Student: How does a binder grip a surface that mixes greasy patches with polar side chains and lysines? That is the problem posed by this site on a winged helix-turn-helix transcriptional regulator from Vagococcus.

The target sequence is: MAKNTCDVDLIHQEDVAFCKEEIEKVALESVLKKFKLIADEKRFKILYSLSLEKELCVCDIANILDSSIATASHHLQQLKKIGAVDHRQKGKMLYYSIKNQELVQLIQLGISLQEGE

The starting 74-residue minibinder is: SSSSDEAKRAVADSLANLIRVVRENGRNNRPAVFAAYFDFDRAVLRARDDDDDDDDDDDDFFDDAFERADRALS

Predicted complex (target, then binder):
Amino acid sequence: MAKNTCDVDLIHQEDVAFCKEEIEKVALESVLKKFKLIADEKRFKILYSLSLEKELCVCDIANILDSSIATASHHLQQLKKIGAVDHRQKGKMLYYSIKNQELVQLIQLGISLQEGE
Amino acid sequence: SSSSDEAKRAVADSLANLIRVVRENGRNNRPAVFAAYFDFDRAVLRARDDDDDDDDDDDDFFDDAFERADRALS
């Protein structure tokens, strides 16, 4: 007994096979990991802020987020893990900047989806 | 010895030091507290760099470390 909800005669088998083949070529887990990380409100705000200012220190980011410095550091290190941002030490402070401009483009496309124009 | 275990031990040690410094000096805008915090923050950065396998189990360790640091500073 087949479990599918559609009669085989109603499906377009060549189109289904093509789509399945094309989906198999995508590194789905890697792509979805990036989407999941940037789908967070605080991490989105960080990436957008860094796209507006070339470099921000951890304290400035914490104030932008209205969050603790530990929370800001945590999100920044998660973004660094996926290659989105890089850090450098300047004096006793850590500064962050965008490393992957493609993720910035993705965020900007996401903003363009908002209503109001 | 395992480099991952050494790096995680350094995170734990710097977190313990942060907690101690906060207890001795109080919170907020104190140079000693911020110095201890950023020592901890850098220790986590080093520990993440030493973890070459990108194991999701290590994410739980680092998440817990930051939650504990946040609690100490709040």
């Amino acid at each position: 007994m087949a479990k599918n909800t559609c009669d085989v005669d109603l499906i377009h088998q060549e189109d289904v096979a093509f789509c399945k083949e094309e989906i198999e070529k995508v590194a789905l887990e890697s792509v979805l990991k990036k989407f999941k990380l940037i789908a967070d409100e605080k991490r989105f705000k960080i990436l957008y802020s860094l796209s507006l200012e070339k470099e921000l220190c951890v304290c400035d980011i914490a104030n932008i987020l209205d969050s603790s410095i530990a929370t800001a550091s945590h999100h920044l290190q998660q973004l660094k893990k996926i290659g989105a941002v890089d850090h450098r030490q300047k004096g006793k402070m850590l500064y962050y900047s965008i490393k992957n401009q493609e993720l910035v483009q993705l965020i900007q496309l996401g903003i363009s989806l908002q209503e109001g124009e | 010895s395992s480099s991952s275990d050494e790096a995680k031990r350094a995170v734990a040690d710097s977190l313990a030091n942060l907690i101690r410094v906060v207890r001795e000096n109080g919170r907020n805008n104190r140079p000693a507290v911020f110095a201890a915090y950023f020592d901890f923050d850098r220790a986590v950065l080093r520990a993440r760099d030493d973890d070459d396998d990108d194991d999701d189990d290590d994410d739980d360790f680092f998440d817990d470390a930051f939650e504990r640091a946040d609690r100490a500073l709040s």

Tutor: It has to cover the greasy parts while giving the polar groups partners. Initially, the binder's second helix lies across target Ile69, Ser73, Gln77, Lys80 and Leu94, while its third meets target Ala70 and His74. All structures and binding effects here come from computation, not measurement.

Student: Every swap is made in the binder, on the current lead. Is the Ala69Tyr variant a stronger or weaker binder than the starting design?

Tutor: Far weaker, by prediction. Ala69, in the third helix, only grazes target Ala70, and with tyrosine no reliable binding pose emerges. The ring may be too bulky there, so alanine stays.

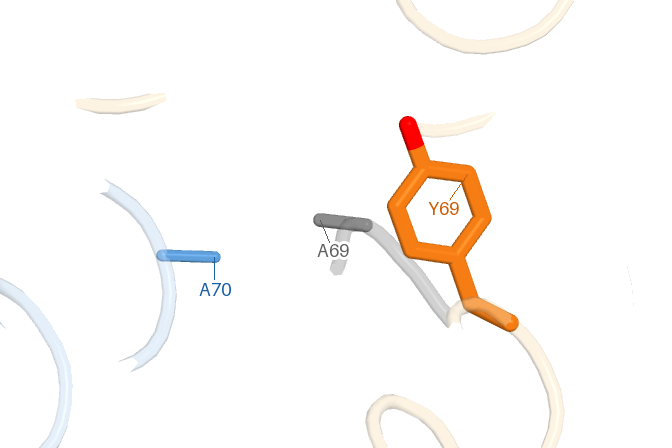
Ala69Tyr overlaid on the earlier pose near target Ala70, with the old side chain gray, the new one orange and target residues blue. Each close-up shows one of several predicted models, with close polar atoms joined by dashes; only those that persist from model to model count as bonds in the text.

Student: How would Val44Ala change engagement with the target?

Tutor: It is predicted to strengthen it, and becomes the current lead. Valine in this second-helix position rests against target Gln77, which alanine hardly reaches. Binder Arg48 gains a hydrogen bond to target His74, although binder Asp59 loses its salt bridge to target Lys81 and the third helix sheds some packing. A smaller side chain may let the helix settle better.

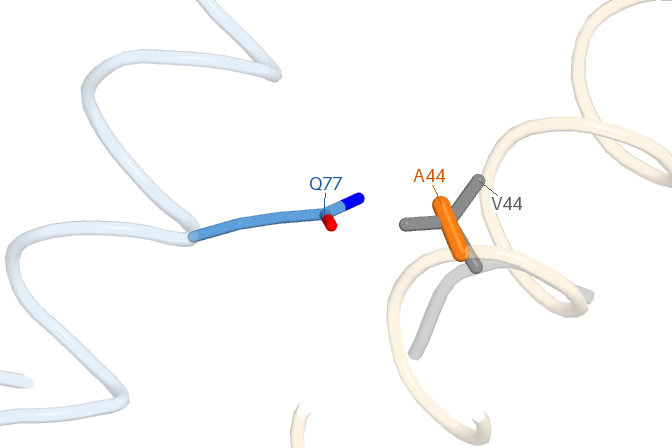
Val44Ala beside target Gln77.

Student: If Ala69Trp were built, would it beat the current lead?

Tutor: Probably not; it is predicted to fall short. Tryptophan presses against target Ala70, but binder Tyr37 loses its own contact there. With the tyrosine result, this suggests position 69 has little use for a large ring.

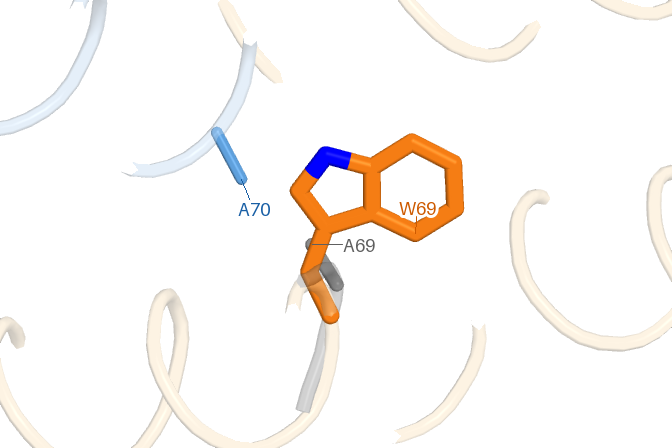
Ala69Trp beside target Ala70.

Student: Would Ala65Val make the binder bind any differently?

Tutor: Yes, more strongly in the prediction, so it is carried forward. Neither residue at this third-helix position makes lasting contact with the target, so the interface does not explain the gain.

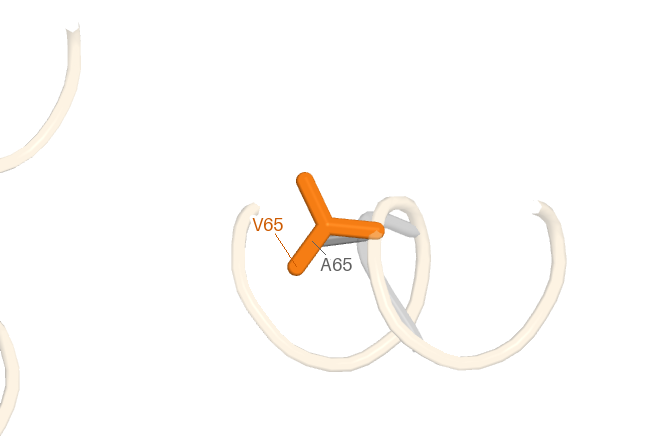
Ala65Val, with no target residue near enough to draw.

Student: Do Ala44Glu and Phe66Trp together impair binding?

Tutor: Yes, predicted binding suffers badly, and both are dropped. In the current lead, Ala44 skims target Gln77, while Phe66, in the third helix, nestles against target Ala70, Ser73, His74 and Gln77. The variant has no dependable pose, and this round cannot divide the blame.

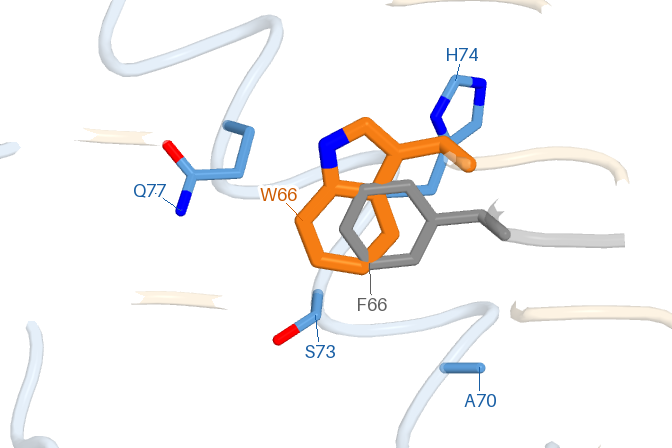
The Phe66Trp swap with target Ala70, Ser73, His74 and Gln77.

Student: What does Phe66Ser do to complex formation?

Tutor: The complex is predicted to be strongly disfavored, with no trustworthy pose. A small, polar serine presumably cannot cover the stretch of target helix that the phenyl ring spans. Phenylalanine stays.

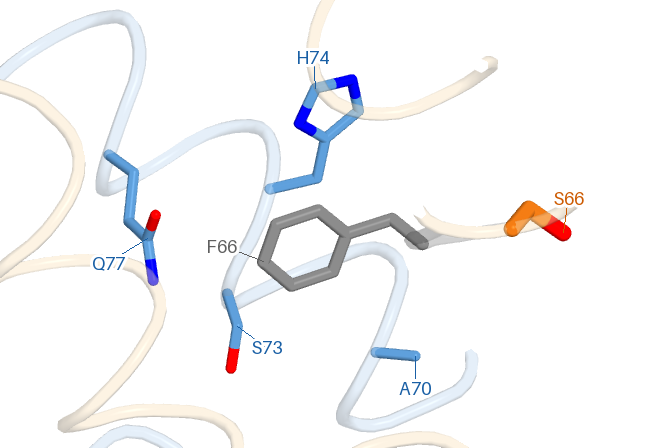
Phe66Ser overlaid on the earlier pose, with target Ala70, Ser73, His74 and Gln77.

Student: Is Asp63Asn stronger or weaker than the current lead?

Tutor: Neither; it is predicted to be about on par, and is not kept. Both residues hydrogen-bond from the third helix to target His74, so the negative charge seems dispensable.

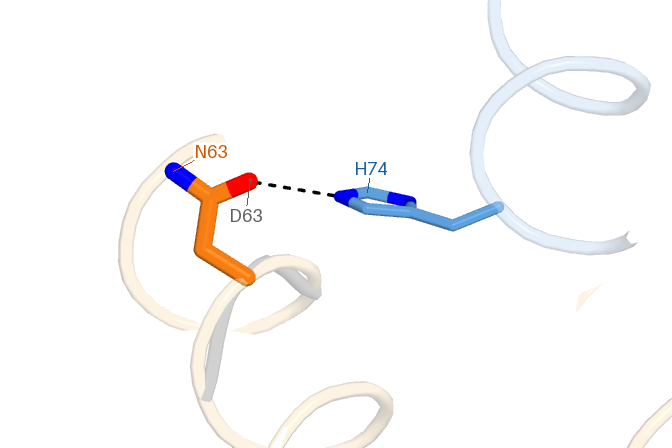
Asp63Asn beside target His74.

Student: How would Asp41Thr affect engagement?

Tutor: It weakens the modelled engagement. From the second helix, Asp41 hydrogen-bonds to both target Ser73 and Gln77. Threonine holds Gln77 but lets go of Ser73, probably because a short hydroxyl side chain cannot bridge them as a carboxylate does. Binder Phe34 newly touches target Ile69, but aspartate remains preferable.

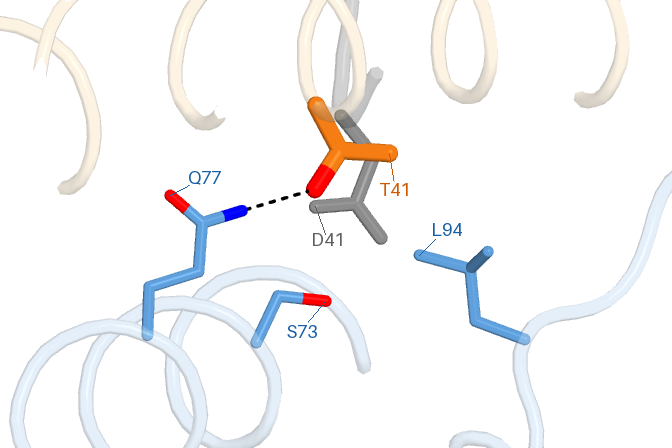
Asp41Thr with target Ser73, Gln77 and Leu94.

Student: Would a Glu6Arg variant outdo the current lead?

Tutor: Probably not; they are expected to be even, so Glu6 stays. This first-helix position has no steady target contact with either charge. Binder Phe34 picks up contact with target Cys59, without evident benefit.

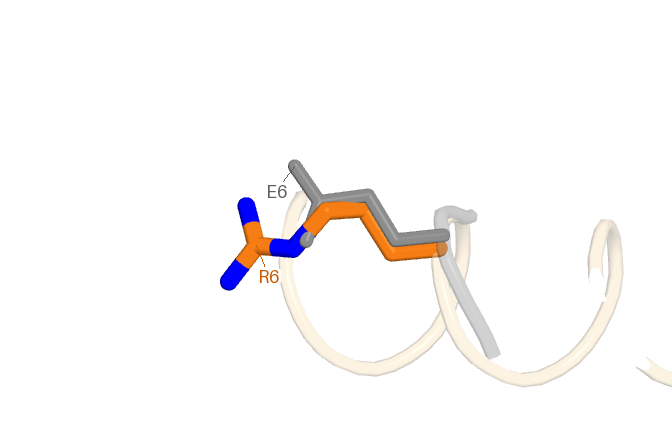
Glu6Arg, with no target residue within drawing range.

Student: Would Leu45Phe alter binding?

Tutor: Yes, it is predicted to be much weaker, so leucine remains. Both side chains reach from the second helix to target Gln77, Lys80 and His87, but with phenylalanine, binder Asp49 loses its salt bridge to Lys80. The rigid ring may disturb that neighboring charge pair.

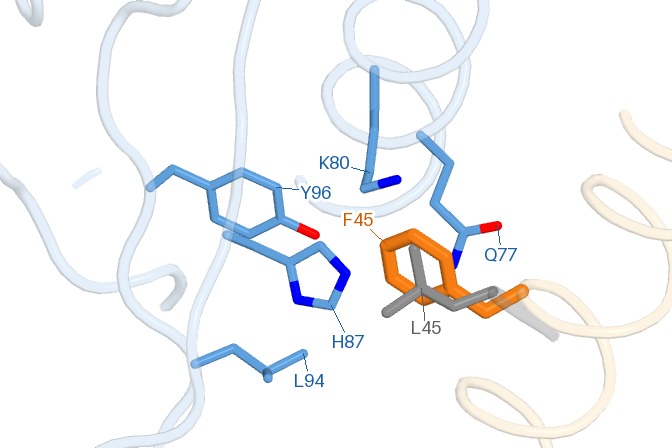
Leu45Phe among target Gln77, Lys80, His87, Leu94 and Tyr96.

Student: Does Phe66Trp alone impair binding?

Tutor: Yes, predicted binding is impaired, and it is set aside. Tryptophan touches the same target residues as phenylalanine, so the contacts offer no explanation; its shape may fit less well. The earlier pairing fared worse still, suggesting Ala44Glu added harm of its own.

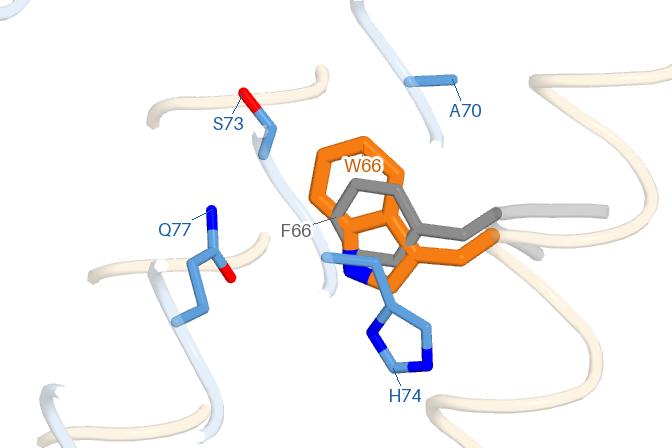
Phe66Trp against target Ala70, Ser73, His74 and Gln77.

Student: What is the prediction for complex formation with Phe34His?

Tutor: The complex is predicted to be favored, and this becomes the current lead. Phenylalanine, in the second helix, leans on target Met93, whereas histidine hydrogen-bonds to the backbone of target Lys92. A ring with polar nitrogens plausibly suits that loop's available backbone groups.

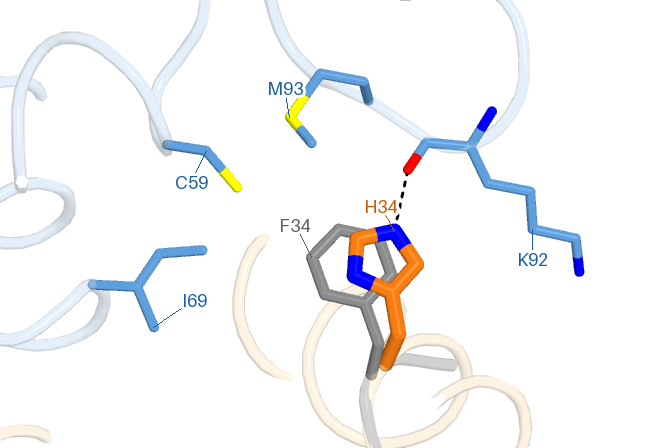
Phe34His with target Cys59, Ile69, Lys92 and Met93.

Student: Is Asp41Tyr a stronger or weaker binder?

Tutor: Much weaker, as modelled, and it is dropped. Tyrosine lies against target Ser73, Gln77 and Leu94 and hydrogen-bonds to target Tyr96, but gives up aspartate's side-chain bonds to Ser73 and Gln77. Binder Phe38 also loses contact with target Gln89, Lys92 and Met93. New contacts apparently cannot repay what the ring displaces.

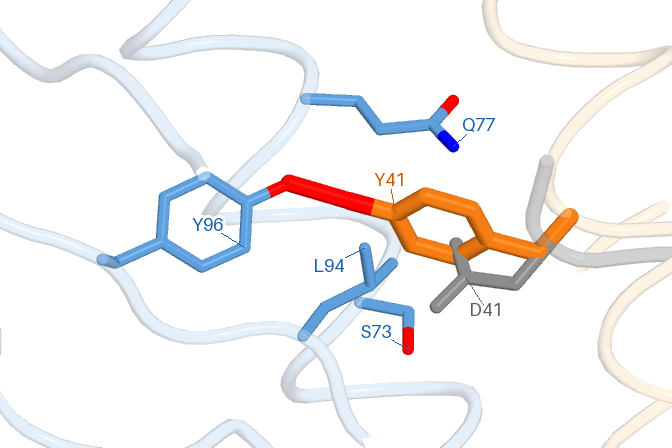
Asp41Tyr with target Ser73, Gln77, Leu94 and Tyr96.

Student: How would Asp63Ser change engagement?

Tutor: Predicted engagement is essentially unchanged, so aspartate stays. Serine preserves the hydrogen bond to target His74, as asparagine does, suggesting that various small polar groups serve here.

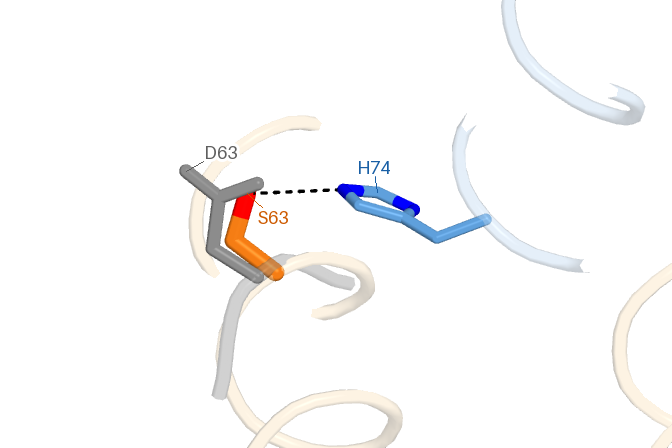
Asp63Ser beside target His74.

Student: If Ala35Asp and Tyr37Phe were built together, would they beat the current lead?

Tutor: Most likely yes, by prediction, and both are carried forward. In the second helix, Ala35 only brushes target Lys92, while aspartate lies against it and forms a salt bridge. Phe37 keeps tyrosine's packing on target Ile69 and Ala70 but loses its hydrogen bonds to Ser73 and the Ile69 backbone. Binder Arg42 gains a hydrogen bond to target Gln89, and binder Leu73 meets target Ile69. Charge pairing and greasy packing could each help, but neither swap can be credited alone.

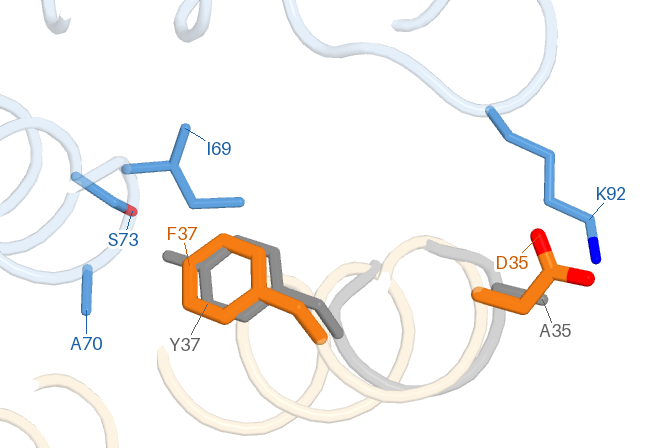
Tyr37Phe and Ala35Asp with target Ile69, Ala70, Ser73 and Lys92.

Student: Would Asp41Ser with Leu45Tyr bind any differently?

Tutor: Yes, far more weakly in the model, so neither is kept. Serine holds target Gln77 but loses Ser73. Tyrosine touches target Lys80 and His87 but leaves Gln77, and binder Asp49 again loses its salt bridge to Lys80. Both echo earlier losses at these positions, though their shares cannot be separated.

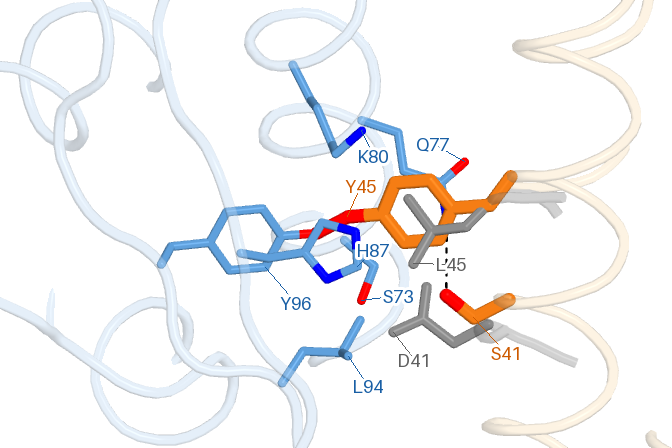
Leu45Tyr and Asp41Ser with target Ser73, Gln77, Lys80, His87, Leu94 and Tyr96.

Student: Does Ala44Leu impair binding?

Tutor: Yes, severely, according to the prediction, so alanine stays. Leucine makes as little contact with target Gln77 as alanine, while binder Leu45 slips off target Lys80 and binder Leu73 off target Ile69. As with valine, extra bulk may interfere with how the helices sit.

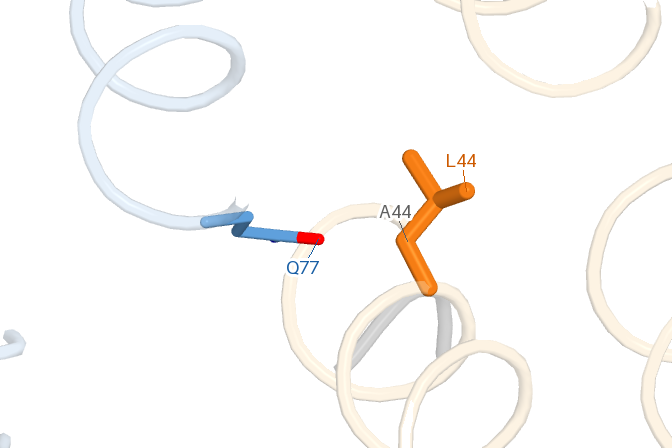
Ala44Leu beside target Gln77.

Student: What would Asp35Tyr with Phe37Trp do to complex formation?

Tutor: They are predicted to leave it about the same, and are not adopted. Tyr35 still rests on target Lys92, without the salt bridge. Trp37 adds target Ser73 to the packing on Ile69 and Ala70, while binder Leu73 loses target Ile69. Gains and losses may cancel.

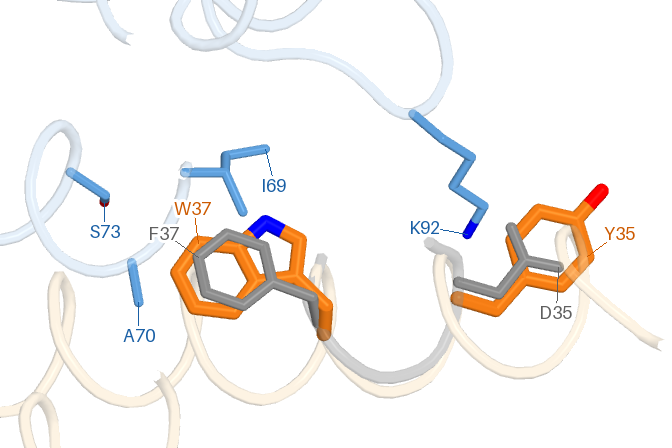
Phe37Trp and Asp35Tyr with target Ile69, Ala70, Ser73 and Lys92.

Student: Which design comes out best overall?

Tutor: The one carrying Phe34His, Ala35Asp, Tyr37Phe, Val44Ala and Ala65Val. It is predicted to bind far better than the start, with a confidently modelled interface.

Its sequence is: SSSSDEAKRAVADSLANLIRVVRENGRNNRPAVHDAFFDFDRAALRARDDDDDDDDDDDDFFDDVFERADRALS

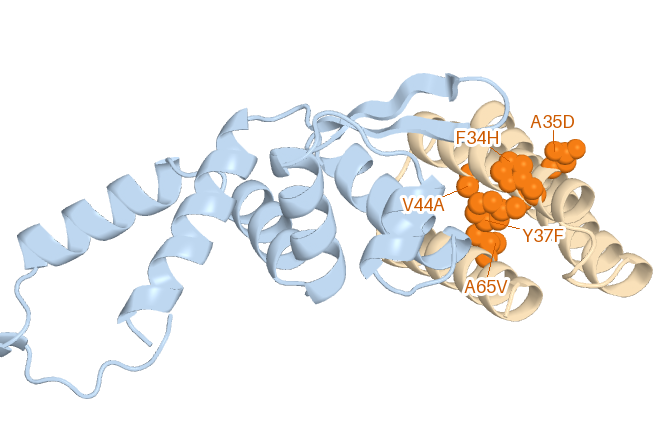
The whole final complex, with the target pale blue, the binder pale orange and side chains that differ from the start as orange spheres.

Student: So what does this target want from a binder?

Tutor: The predictions favor a close fit along the target's Ile69 to Lys80 helix. On the binder, that means phenylalanine at 66, aspartate at 41 bridging target Ser73 and Gln77, and leucine at 45, with Asp49 pairing with target Lys80. An aromatic ring at 37 covers target Ile69 and Ala70. Binder Phe38 and Arg48 also make broad contact, though neither is varied.

At the target's Lys92 loop, the predictions favor histidine at binder position 34, with aspartate at 35 supported only alongside Phe37. Position 63 accepts several small polar residues, and valine at 65 helps for reasons the contacts leave open. The things to avoid are anything larger than alanine at 44, big rings at 41, 45 or 69, giving up the carboxylate at 41, and shrinking or enlarging Phe66.